Scientist: The starting design is a 68-residue minibinder with this sequence: MSEEERREEERKEWMIKIAKAILLNYGFDEGEAEKLAREAIEKFPEKLEKMSAAEAVEEFYKYFSKFL

Its target is the flagellar export protein FliJ from an unclassified alphaproteobacterium, shown here: MSMSQSRLRQHRWELDERRRFLAGLEALAARLRRDAQRLHWEIEEETGAGRSEQKTGVVYPIFVEPLLERRKKLERSIADIEAQIIEARETVATAEQELTLHEAAWANRGKGNAAAARRLRR

Structure prediction before any mutation:
Amino acid sequence: MSMSQSRLRQHRWELDERRRFLAGLEALAARLRRDAQRLHWEIEEETGAGRSEQKTGVVYPIFVEPLLERRKKLERSIADIEAQIIEARETVATAEQELTLHEAAWANRGKGNAAAARRLRR
Amino acid sequence: MSEEERREEERKEWMIKIAKAILLNYGFDEGEAEKLAREAIEKFPEKLEKMSAAEAVEEFYKYFSKFL
């Protein structure tokens, strides 16, 4: 019984750690999306300067190329983190269901003991 | 290592995982990212434990910007 109680507390602690990791991934994704939005406007600003009025048009694509490469890397990073978020959410949901079952089992054990005690009364 | 110290290290695992994810995004390999993530956690142990997840992410970016 004390062993089951200690096990339940450990399960709650592990769930809390998984929730913190998920929250961290979500915060990281949010930051990466803000970076992507800033990068979008940087690219728009550079490509807007590349209209027919550009006097050094040959040089313009060279200035934009690193930004386009950064965008591709950033988009891949966002996709990877979002995949990890999906997995982390499933892990948290599974751990929550398991904790609920353990909590219910612990509560029912108490009810079973109370029923047994009542049966012994006259 | 005491049982309390072991539990303290386990409580920091989510922070290590997040710092590692940031470093992998910067292009570090798995081993380098693991090493640097653990070093970062040791540098700011009390401060990071009091932070929200969002605050921890921003502090890790600030710390790692020195390696860019």

How does the design sit?

Colleague: Its first and third helices lie against a helical face of FliJ. From the first, Glu10 meets the target's Trp13, while Trp14, Lys17 and Ile18 gather around its Phe21. Ile22 touches the target's Leu28, and Asn25 hydrogen-bonds to its Ser77. From the third, Ala53, Val57 and Tyr61 cover the target's Ala23, Ala27 and Leu28, and Glu58 forms salt bridges with its Arg31 and Arg34. All the structures and outcomes here are computed predictions, with no experiment behind them.

Scientist: What happens in the first step, with Glu10→Trp and Val57→Thr in the binder?

Colleague: The pair ranks lower. Trp10 keeps the target's Trp13 and reaches its Glu14 and Glu17, while Thr57 still meets its Ala27 and Leu28. The binder's Tyr61 gains a hydrogen bond to the target's Asp35, but Asn25 loses its own. A hydroxyl may suit that nonpolar patch poorly, though the two replacements can't be separated.

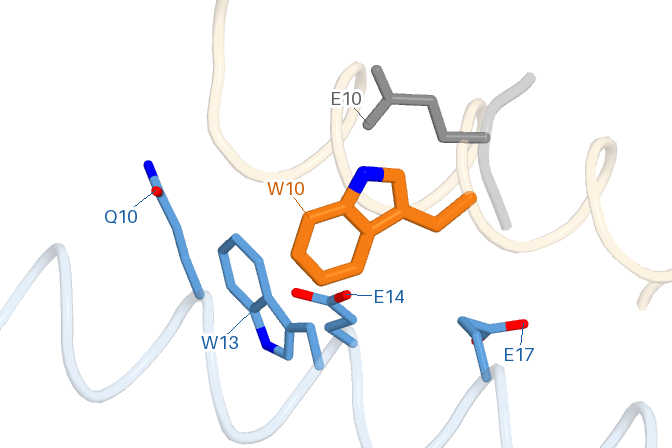
Glu10→Trp beside the target's Trp13, Glu14 and Glu17, with the old side chain gray, the new one orange and target residues blue. Throughout, dashed lines are the polar contacts of just the one model drawn; the text follows the consensus of the predictions, so the two can differ.

Scientist: And Glu10→Asp with Ile18→Ala?

Colleague: That ranks far lower, with no reliable placement on FliJ. Ile18 covers the target's Phe21, Gly24 and Leu25, so alanine could leave a hollow there. The shorter acid beside the target's Trp13 comes with it, so this is only a suspicion.

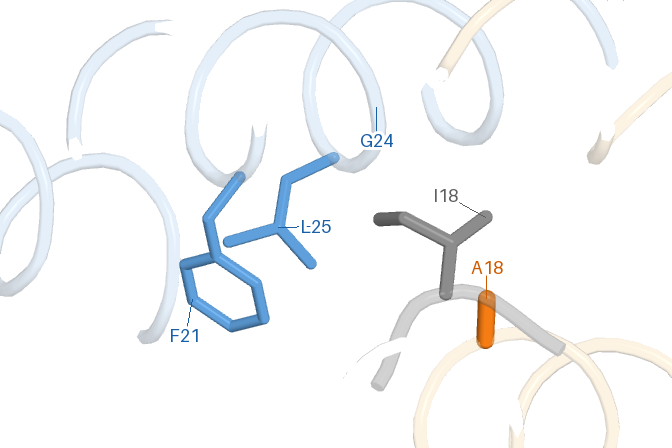
Ile18→Ala with the target's Phe21, Gly24 and Leu25.

Scientist: How about Arg7→Phe and Arg11→Phe?

Colleague: Together they rank far lower, and the binding arrangement becomes uncertain. Both arginines only graze the target, Arg7 at Trp13 and Arg11 at Trp13 and Glu17. Their positive charge may matter near that glutamate more than such light contact suggests.

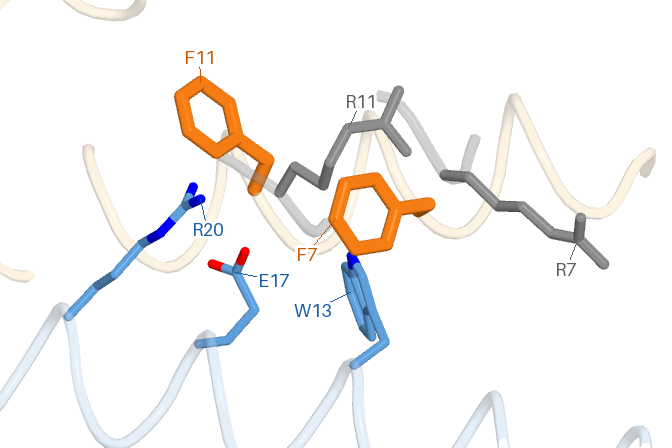
Arg7→Phe and Arg11→Phe, overlaid on the parent's pose, near the target's Trp13, Glu17 and Arg20.

Scientist: What does Lys17→Gln do?

Colleague: It ranks lower. Glutamine still rests against the target's Phe21, and the binder's Trp14 even gains a hydrogen bond to the target's Glu17, so the contacts don't explain the drop.

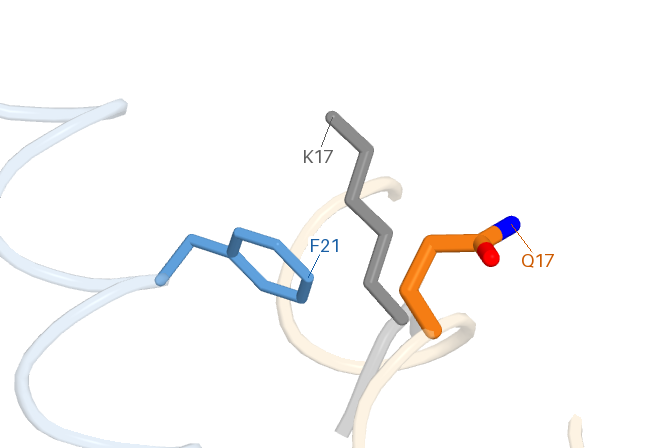
Lys17→Gln beside the target's Phe21.

Scientist: And Glu58→Trp?

Colleague: The design ranks far lower and has no dependable position. Glutamate pairs with the target's Arg31 and Arg34. Tryptophan can stack against arginine, but it offers no opposite charge, which this spot seems to need.

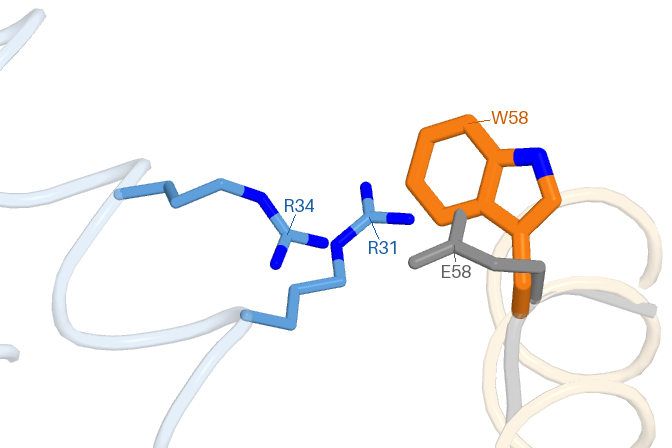
Glu58→Trp, overlaid on the parent's pose, with the target's Arg31 and Arg34.

Scientist: What about Arg11→His with Ala53→Leu?

Colleague: This variant ranks far lower, with no clear fit. Ala53 sits against the target's Ala23, where leucine may be too large. Histidine also gives up most of the charge near the target's Glu17, so either could be responsible.

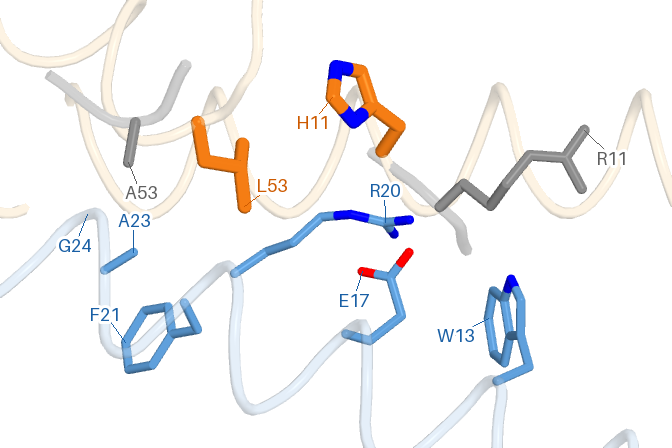
Ala53→Leu and Arg11→His near the target's Trp13, Glu17, Arg20 and Ala23.

Scientist: How does Asn25→Tyr fare?

Colleague: It ranks lower. The ring reaches the target's Leu32 and Leu74, but the hydrogen bond to its Ser77 goes. The added nonpolar contact apparently doesn't repay the loss of a small, well-placed polar group.

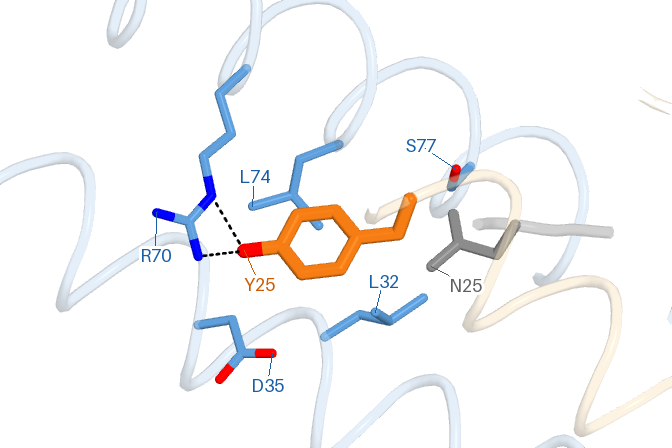
Asn25→Tyr with the target's Leu32, Leu74 and Ser77.

Scientist: And Lys17→Val with Ile22→Leu?

Colleague: These rank far lower, leaving the complex poorly defined. Valine lacks the long chain that lysine lays against the target's Phe21, and leucine branches differently from the isoleucine on its Leu28. Either could spoil the fit.

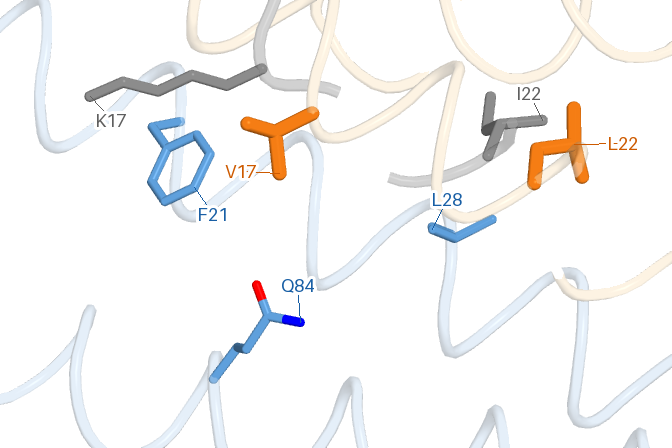
Lys17→Val and Ile22→Leu beside the target's Phe21 and Leu28.

Scientist: What comes of Ala54→Ile?

Colleague: The result ranks lower. Both side chains merely brush the target's Ala27, so the extra bulk adds no real contact. The contacts give no clear reason for the decline.

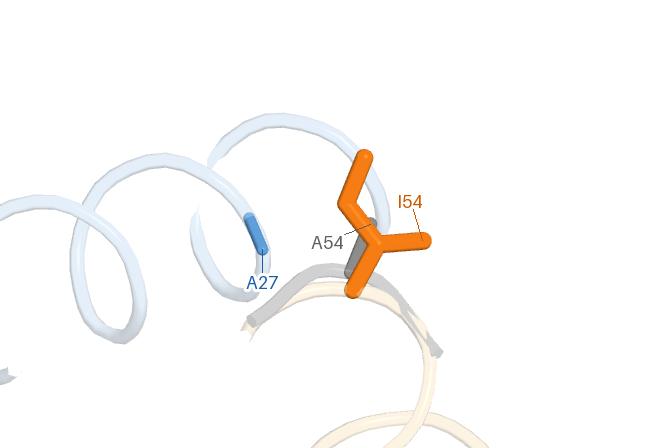
Ala54→Ile near the target's Ala27.

Scientist: And Arg11→Lys with Glu58→Lys?

Colleague: That combination ranks far lower and finds no convincing placement. Position 11 keeps its charge, while position 58 turns positive opposite the target's Arg31 and Arg34. Repulsion in place of salt bridges is the likelier cause, though it isn't isolated.

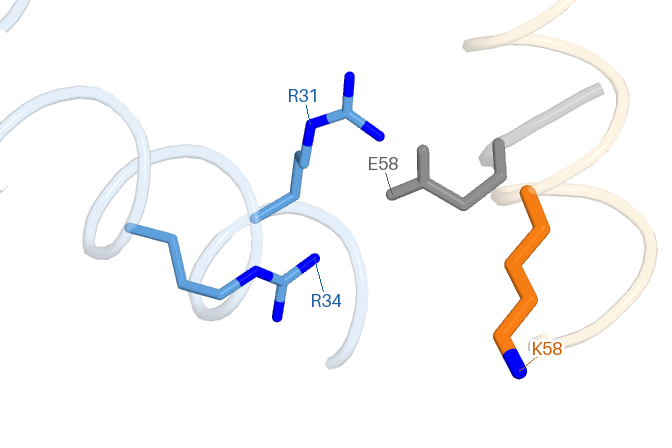
Glu58→Lys with the target's Arg31 and Arg34.

Scientist: What about Tyr61→Lys?

Colleague: It ranks far lower, without a trustworthy pose. Tyrosine lies across the target's Leu28 and Arg31. Lysine removes that broad ring and brings a positive charge toward the arginine, and both changes plausibly hurt.

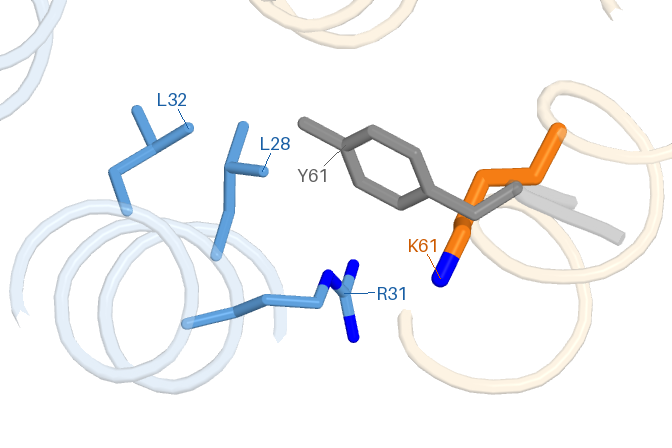
Tyr61→Lys with the target's Leu28, Arg31 and Leu32.

Scientist: How do Arg11→Met and Trp14→Tyr do?

Colleague: They rank lower. Met11 now touches the target's Arg20, while Tyr14 keeps its Phe21 but loses the Arg20 contact that tryptophan makes. The binder's Glu10 also ends up near the like-charged Glu17 of the target. The smaller ring, the lost charge or both may be to blame.

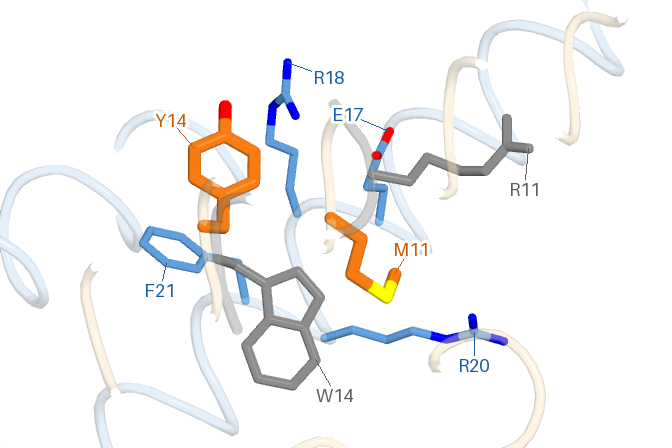
Trp14→Tyr and Arg11→Met by the target's Glu17, Arg20 and Phe21, with the parent overlaid on the new pose.

Scientist: And Ile22→Met with Glu58→Trp?

Colleague: The pair ranks far lower, and its placement is unreliable. Trp58 alone does the same, presumably by forfeiting the salt bridges, so this says little about methionine against the target's Leu28.

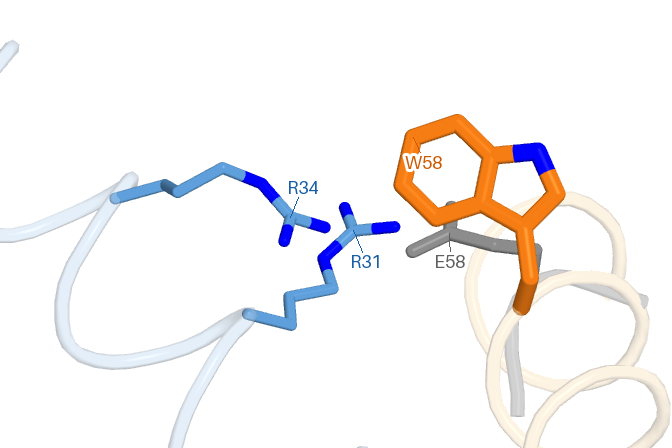
Glu58→Trp, overlaid on the parent's pose, near the target's Arg31 and Arg34.

Scientist: What does Ala53→Gly do?

Colleague: It ranks far higher and becomes the parent sequence. Alanine presses against the target's Ala23, whereas glycine lightly skims its Arg20, Ala23 and Gly24. The binder's Val57 shifts from the target's Ala27 to Gly24, and Trp14 gains a hydrogen bond to the target's Glu17. Ile18 loses the target's Leu25, and Glu58 its bridge to Arg34. Glycine usually costs helix stability, but here removing a methyl group probably lets the helices settle together better.

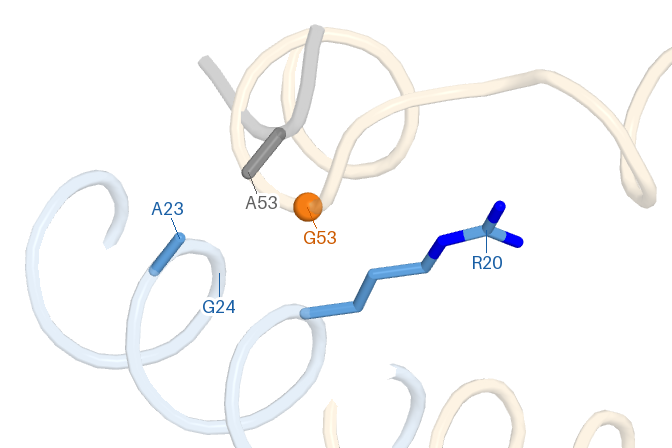
Ala53→Gly opposite the target's Arg20, Ala23 and Gly24.

Scientist: From that parent, what about Ile22→Trp?

Colleague: The design ranks far lower, with no settled arrangement. Isoleucine fits against the target's Leu28, and the much larger ring probably has no room there.

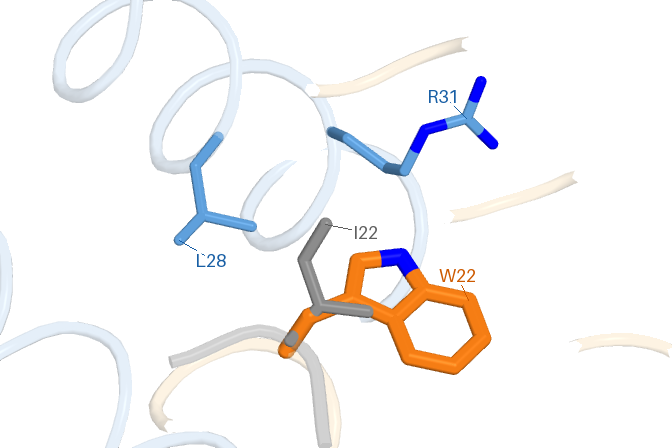
Ile22→Trp beside the target's Leu28 and Arg31.

Scientist: And Glu10→Arg?

Colleague: It ranks about the same, so the parent sequence stays. Both residues touch the target's Trp13. Arginine turns an unfavorable approach to the target's Glu14 into a salt bridge, but comes close to its positive Arg18. The effects may cancel.

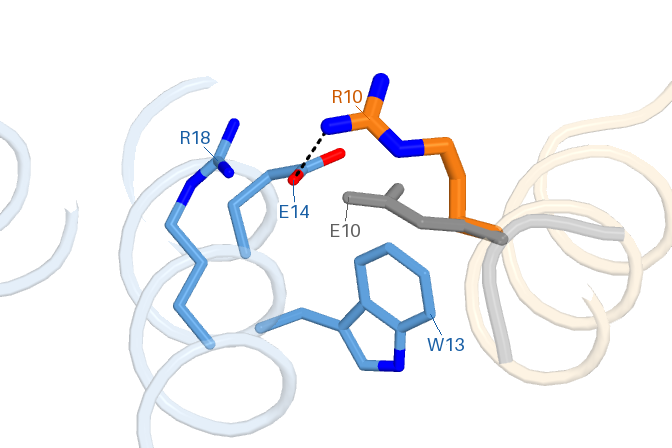
Glu10→Arg among the target's Trp13, Glu14 and Arg18.

Scientist: How about Glu10→Asp with Ala54→Glu?

Colleague: This ranks higher, and both replacements enter the parent sequence. Asp10 keeps the target's Trp13, no longer crowds its Glu14 and forms a salt bridge with its Arg18. Glu54 makes firmer contact with the target's Ala27. The binder's Glu3 and Arg6 also engage the target's Trp13, and Glu3 pairs with its Arg9. Neither replacement can take sole credit, but Asp10 is tolerated here, which strengthens the suspicion against Ala18 earlier.

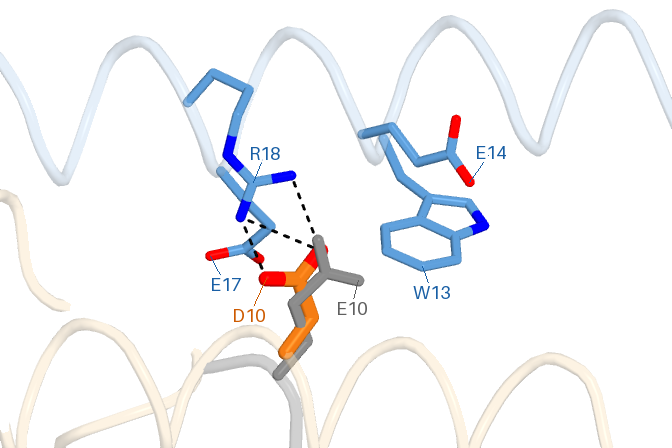
Glu10→Asp with the target's Trp13, Glu14, Glu17 and Arg18.

Scientist: What happens with Tyr61→Gln?

Colleague: It ranks far lower, and the pose becomes doubtful. Glutamine is neutral yet fares badly, as lysine does, which suggests that the ring covering the target's Leu28 and Arg31 is what matters.

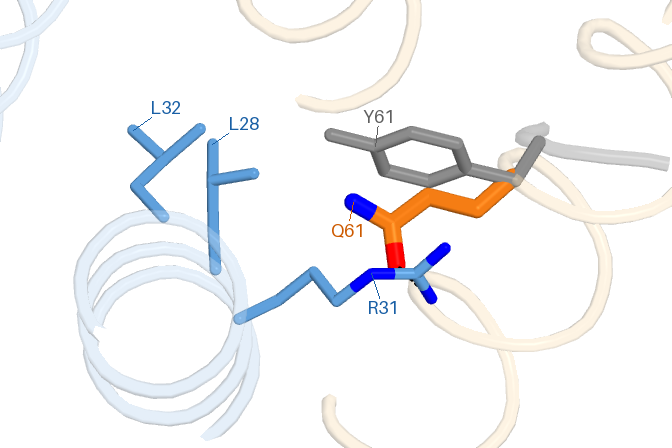
Tyr61→Gln near the target's Leu28, Arg31 and Leu32.

Scientist: And Trp14→Tyr with Ile41→Val?

Colleague: Those rank far lower. Tyr14 keeps the target's Phe21 and hydrogen-bonds to its Arg18, but loses tryptophan's contact with Arg20 and bond to Glu17. The binder's Asn25 picks up the target's Leu32, while Glu3 and Arg6 let go of its Trp13, and Arg7 of its Asp16. Position 41, in the second helix, has no lasting target contact either way. Tyrosine is the likelier cause, though valine could disturb the binder's own fold.

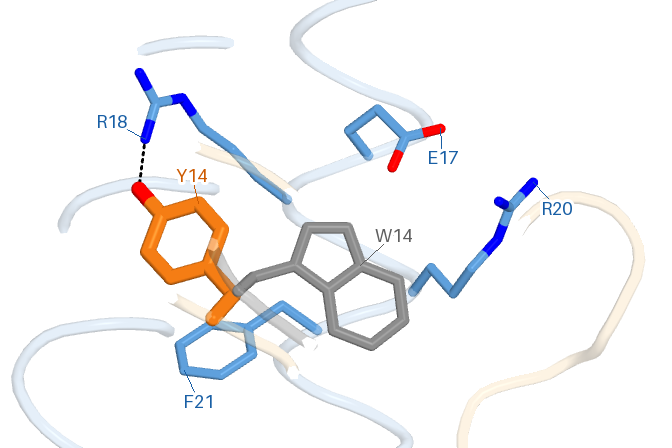
Trp14→Tyr with the target's Glu17, Arg18, Arg20 and Phe21.

Scientist: Which design comes out best overall?

Colleague: The one carrying Ala53→Gly, Glu10→Asp and Ala54→Glu. It ranks far higher than the start, and its interface is predicted with confidence. Its sequence is: MSEEERREEDRKEWMIKIAKAILLNYGFDEGEAEKLAREAIEKFPEKLEKMSGEEAVEEFYKYFSKFL

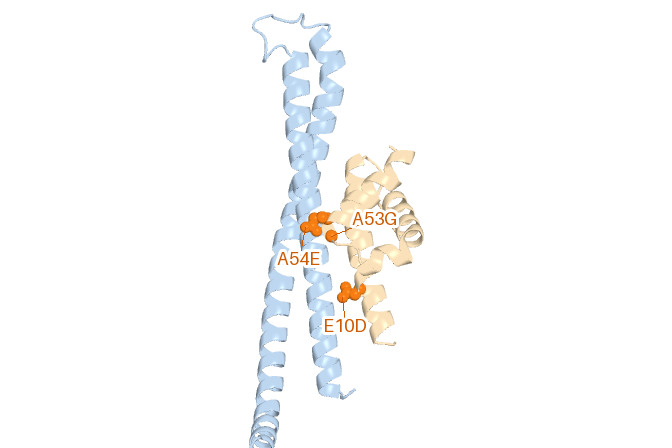
The whole final complex, with the target pale blue, the binder pale orange and side chains that differ from the start as orange spheres.

Scientist: So what does this target want from a binder?

Colleague: The predictions favor a close-fitting nonpolar center: Trp14, Lys17 and Ile18 around the target's Phe21, and Ile22, Val57 and the ring of Tyr61 around its Leu28. The clearest gain comes from glycine at binder position 53, facing the target's Ala23 and Gly24.

Around that center, they favor matched polar groups: Glu58 against the target's Arg31, Asn25 bonded to its Ser77, and Arg7 and Arg11 by its Asp16 and Glu17, although those arginines are only changed in paired replacements. Asp10, reaching the target's Arg18, and Glu54, on its Ala27, are favored as a pair.

The predictions argue against bulky rings at binder positions 22 and 25, isoleucine at 54, and giving up the lysine at 17, the acid at 58 or the ring at 61. Less certainly, they discourage smaller side chains at 14 and 18 and a larger one at 53.